Interviewer: The target is an Lsr2 dimerization domain-containing protein from Actinomycetota: MAQQTRVITTDDLDGSEGARTYAFSWGDTSYEIDLTDAHRDELLRALEPYISSGRRTSPRRTARPASSSASA

The starting design is an 85-residue minibinder: MKKKLKLEELSEEELEDELEEAQIFLAIIIALKAMLREARKKAGNKPKLRKRQKRMAKKLDEAEEEVEDSIEEIEEALEEKRKKS

The two are predicted to dock like this:
Amino acid sequence: MAQQTRVITTDDLDGSEGARTYAFSWGDTSYEIDLTDAHRDELLRALEPYISSGRRTSPRRTARPASSSASA
Amino acid sequence: MKKKLKLEELSEEELEDELEEAQIFLAIIIALKAMLREARKKAGNKPKLRKRQKRMAKKLDEAEEEVEDSIEEIEEALEEKRKKS
């Protein structure tokens, strides 16, 4: 690529440079947050008890509630 | 009109999956709120950052309420299913 494009994403918690965007959803609402690697690791550490034993991020199972299999 | 998801129509397994997903989402929100609280203590004299942090805190509070409501509804539906088995 001939040109360099610099995108500096700042952390949504403290404004630090070097953040990346992470997204998650619940229901019909999506959320985005920009986190540095340090904050991402802190978040993942806090989530470890809820993610069994691995670094798995379970895909959300939402919004397709049995609509094709259930009669309303 | 009720919610978009009819919990009465979900199986026990489907309800358990929904509960697990909701609990993971709540854990994410709780962790982010704690991390934001620490960052706000260190914000100093940066008005644009403080304003952004306040908006983020409000969004996290709203997300927490939404998922907590969902968890309560799912738990009630689960109890009804389990009483009939």

How does it sit?

Designer: Its second helix lays F25, I28 and L32 across the target's strands and helical face, while M35, L36 and A39 meet target L13. Its third helix runs from target D14 to W26. These structures, and every verdict on whether a change helps binding, are computed rather than measured.

Interviewer: What happens with L32F and A63L?

Designer: Predicted affinity is lower. In the second helix, F32 adds target F24 and L35 to leucine's partners, I33 and L43. In the third, L63 meets target Y31 as alanine does. The extra bulk may fit poorly at either site.

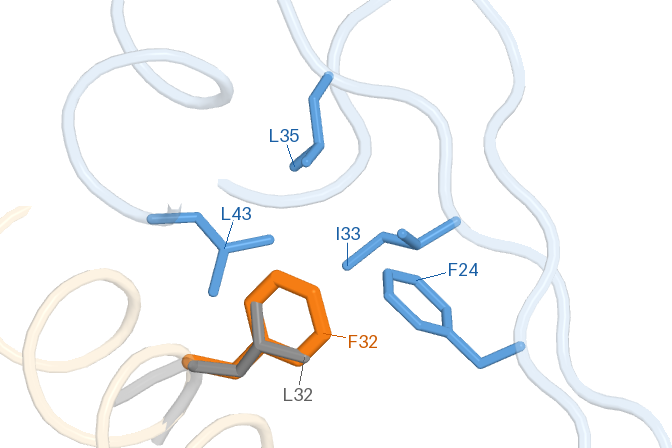
L32F beside target F24, I33, L35 and L43, with the old side chain gray, the new one orange and target residues blue. These views use one predicted model apiece and draw its polar contacts as dashes; a bond that most other predictions lack is treated as absent in the text.

Interviewer: And I28W with M56K?

Designer: Predicted affinity is about the same. W28 adds target L43 to F24 and L47. K56 trades methionine's packing against target I33 for a salt bridge to D12 and backbone hydrogen bonds. The pose shifts, and gains may offset losses.

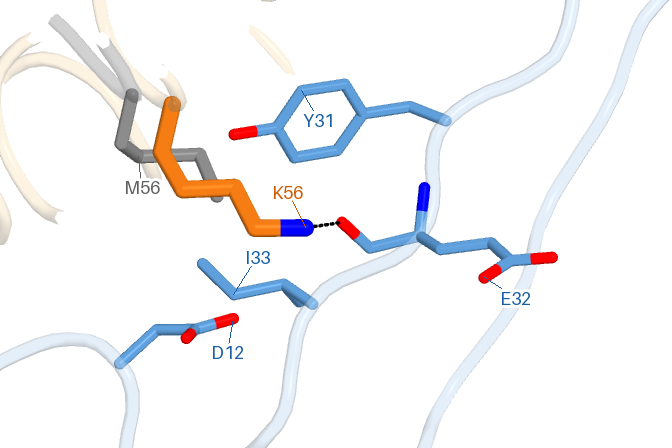
M56K with target D12, Y31, E32 and I33.

Interviewer: What about A22G and V67T?

Designer: This variant is expected to be a stronger binder and becomes the baseline. Both positions flank target W26. G22 nearly gives up alanine's contact, T67 keeps valine's, and binder E18 gains hydrogen bonds to W26. Removing the methyl at 22 may let that residue settle, though neither replacement is tested alone.

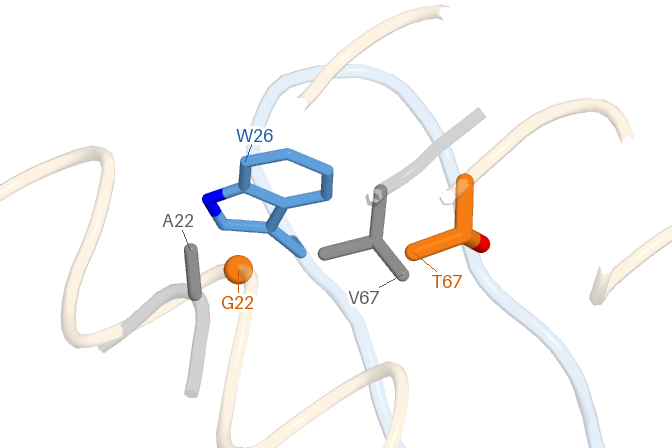
V67T and A22G around target W26.

Interviewer: Next, E12I and A31T?

Designer: Predicted affinity is higher, so both carry forward. Binder position 12 has no lasting target contact either way. A31 only grazes target L43 and A46, whereas T31 rests against L43, suggesting that threonine fills a small gap.

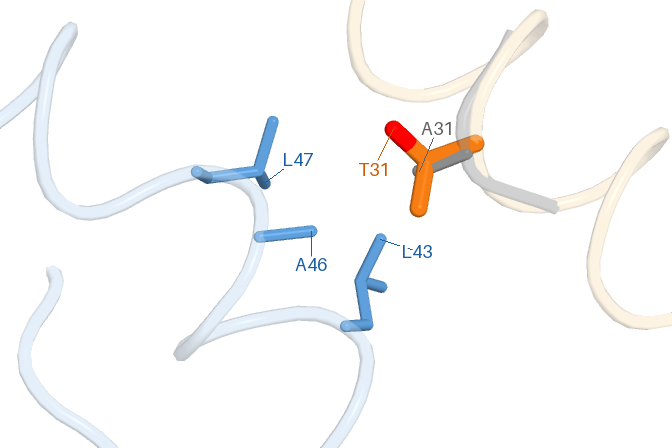
A31T facing target L43, A46 and L47.

Interviewer: How do E18S and R52H fare?

Designer: They are predicted to be harmless, and the baseline stays. S18 keeps the hydrogen bonds to target W26. In the third helix, H52 loses arginine's bonds to target T10 and replaces its salt bridge to D12 with a hydrogen bond, which apparently suffices.

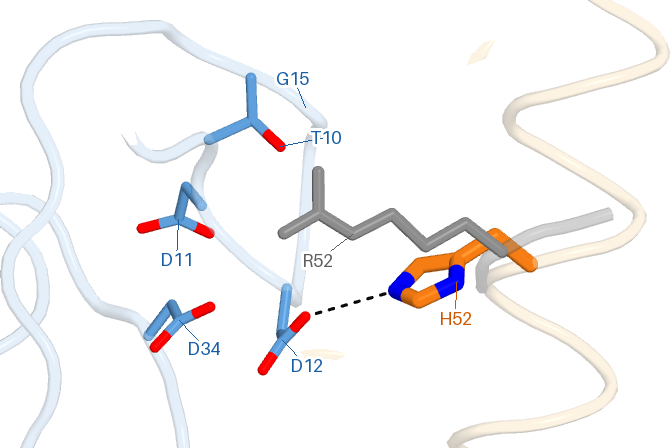
R52H near target T10, D12 and D34.

Interviewer: And E18D with E20L?

Designer: Expected binding hardly changes. The shorter D18 preserves glutamate's contacts with target W26, while position 20 moves from target R55 to G54 on becoming leucine.

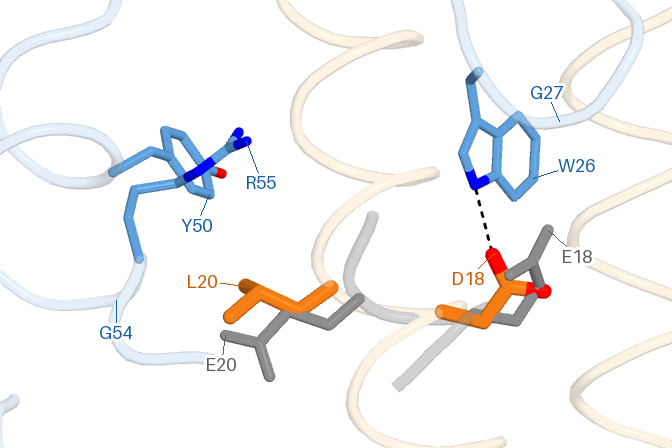
E18D and E20L with target W26, G54 and R55.

Interviewer: What do D17E and L36F do?

Designer: They leave predicted affinity about level. Binder position 17 stays clear of the target. F36 reaches target D12 and I33 as well as leucine's partner L13, but binder I28 and L32 lose some packing, perhaps cancelling the gain.

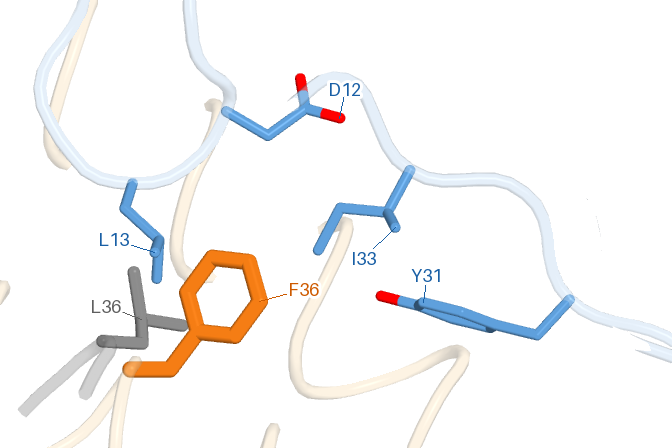
L36F among target D12, L13, Y31 and I33.

Interviewer: What about G22A and F25R?

Designer: The variant is expected to be a far weaker binder. F25 lies against target F24, S25, W26, T29 and Y31, and arginine keeps only W26. A22 makes no stable contact, and binder E18 loses part of its hold on W26. A flexible, charged chain probably substitutes poorly for a ring here, though restoring alanine may also cost something.

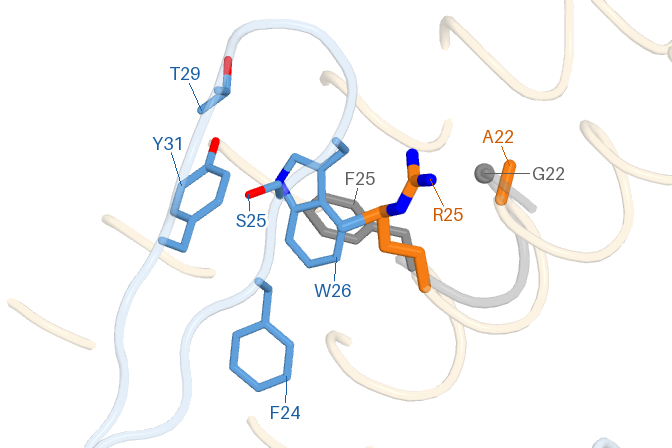
F25R and G22A beside target F24, W26 and Y31.

Interviewer: And I29V with Q53H?

Designer: The pair is predicted to be harmless. V29 loses a marginal contact with target F24. H53 retains glutamine's hydrogen bond to the target L13 backbone and adds one to that of D12, so either polar side chain seems to serve.

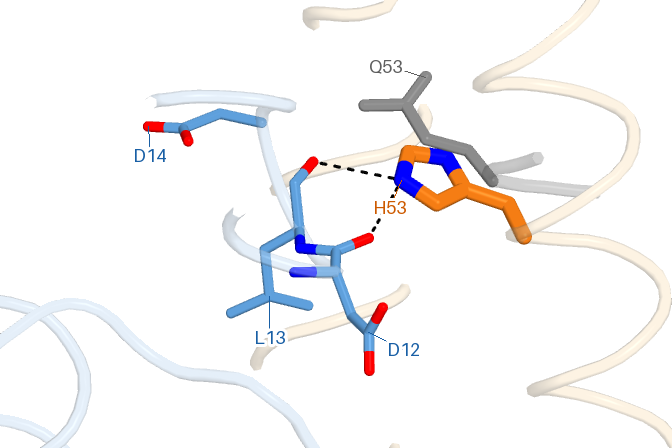
Q53H alongside target D12, L13 and D14.

Interviewer: How about A39V and L49P?

Designer: Predicted affinity is much lower. V39 touches target L13 and D14 just as alanine does. P49 loses leucine's contact with D14, and binder R52 loses packing and a backbone hydrogen bond at target T10. Proline may distort the third helix, although valine could contribute.

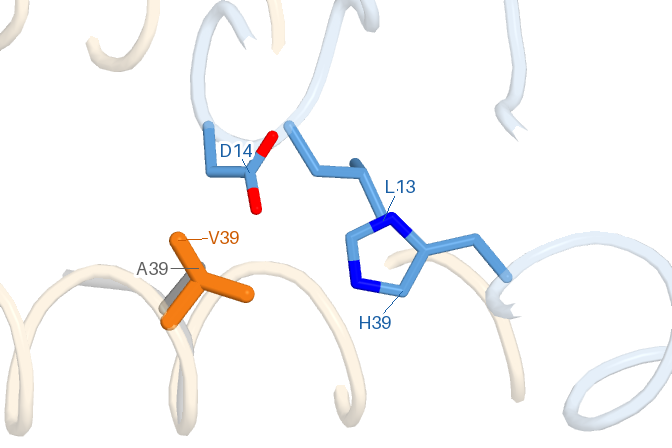
A39V near target L13, D14 and H39, with the old binder overlaid on the new pose.

Interviewer: Then E21P and I28F?

Designer: Together they are predicted to be very harmful. Position 21 still only brushes target W26, and F28 keeps isoleucine's partners, target F24, L43 and L47, so the contacts explain little. Since the variant with the larger W28 holds level, proline inside the second helix is the likelier cause.

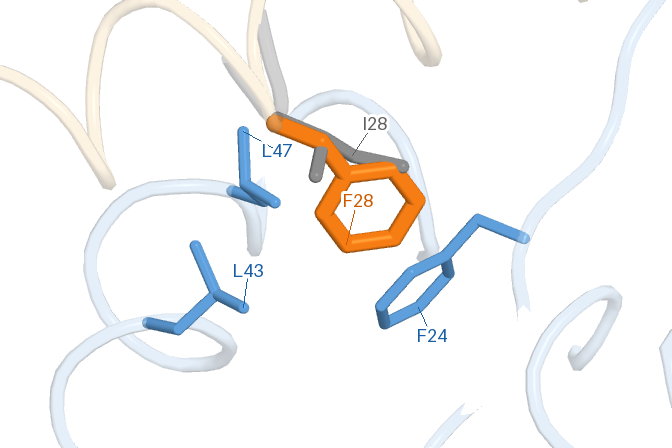
I28F against target F24, L43 and L47.

Interviewer: What follows from E18H and F25K?

Designer: A much weaker binder is expected. H18 loses all of glutamate's contacts with target W26. K25 hydrogen-bonds to the target S25 backbone but abandons F24, T29 and Y31. This echoes arginine at 25, though both variants also disturb position 18.

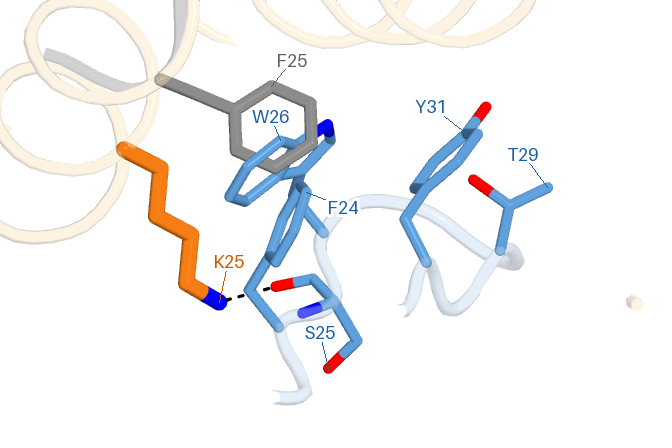
F25K with target F24, S25, W26, T29 and Y31.

Interviewer: And E20R with F25H?

Designer: Predicted affinity is essentially unchanged. R20 leaves target R55 for G54 and a hydrogen bond to the I51 backbone. H25 keeps all of phenylalanine's partners except target T29, which suggests that a flat ring suits this site even when polar.

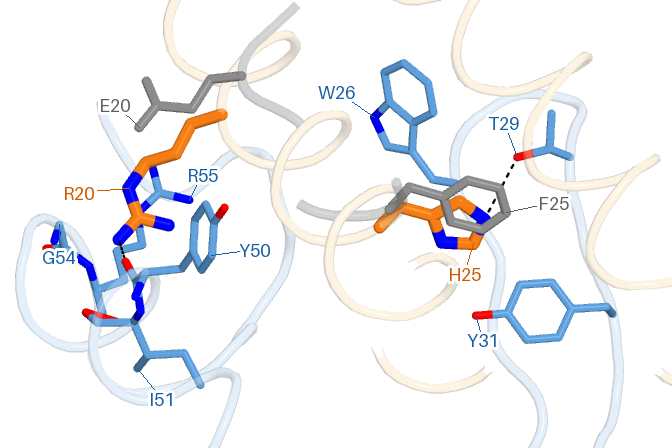
F25H and E20R with target W26, Y31, I51, G54 and R55.

Interviewer: What about M1S and I28A?

Designer: They are predicted to be helpful and enter the baseline. Position 1, at the binder's tip, has no lasting target contact. A28 keeps target L47 but releases F24 and L43, while binder I29 and L32 gain target Y31. The smaller side chain may let the helix seat differently, though similar gains appear in neutral variants, so the contacts leave the cause unsettled.

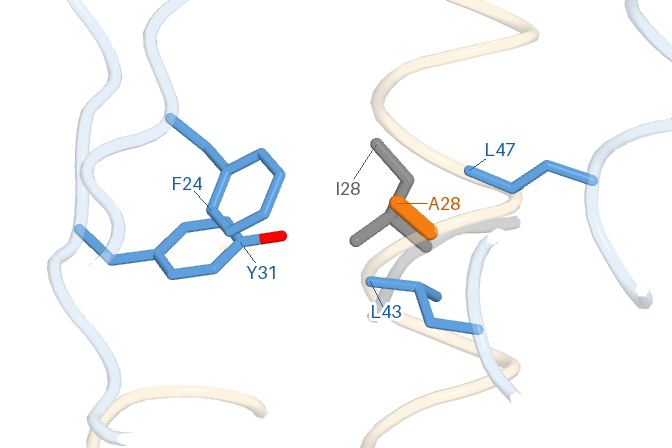
I28A with target F24, Y31, L43 and L47.

Interviewer: How do E20I and A39V compare?

Designer: Predicted affinity is lower. I20 touches target G54 and gives up the salt bridge that E20 makes to R55 in this baseline. V39 adds target D14 to L13, while binder F25 loses target Y31. Leucine and arginine are tolerated at 20 in the earlier baseline, and both V39 variants suffer, so crowding at 39 is plausible but unproven.

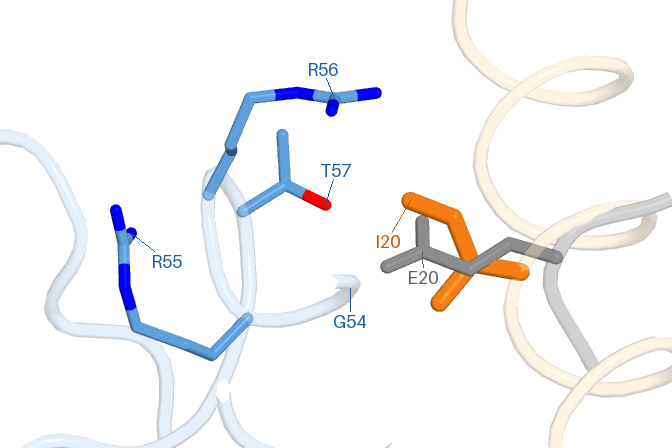
E20I near target G54 and R55.

Interviewer: And E21L with Q53I?

Designer: This is expected to be a far weaker binder. L21, like glutamate, has only glancing contact. Isoleucine's side chain cannot make Q53's hydrogen bond to the target L13 backbone, and binder I29 and L32 lose target Y31. Since H53 keeps that bond without penalty, its loss is a reasonable suspect.

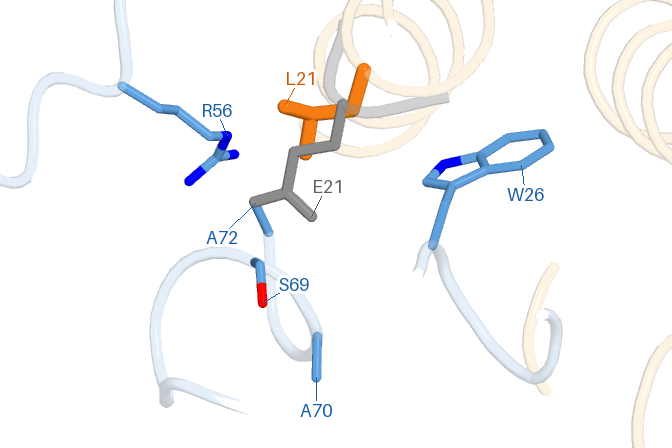
E21L with target W26 and A72.

Interviewer: Which design comes out best?

Designer: The one carrying M1S, E12I, A22G, I28A, A31T and V67T, whose predicted affinity is far higher than at the start: SKKKLKLEELSIEELEDELEEGQIFLAAIITLKAMLREARKKAGNKPKLRKRQKRMAKKLDEAEEETEDSIEEIEEALEEKRKKS

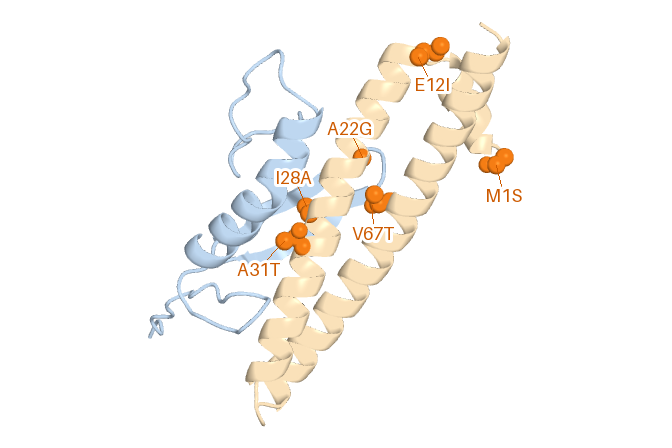
The final complex, with the target pale blue, the binder pale orange and side chains that differ from the start as orange spheres.

Interviewer: So what does this target want?

Designer: The predictions favor a ring at binder position 25, against target F24, W26 and Y31, with hydrogen bonding to W26 from glutamate, aspartate or serine at 18. They favor small side chains at 22, 28 and 39, threonine at 31 and 67, and nonpolar L32, M35 and L36 over the patch formed by target L13, I33 and L43. The target's loop from T10 to D14 suits hydrogen-bond donors at binder 52 and 53.

They disfavor variants with lysine or arginine at 25, isoleucine at 53, valine at 39, added bulk at 32 and 63 together, or proline within either contacting helix. Because replacements come in pairs, each individual preference remains an inference.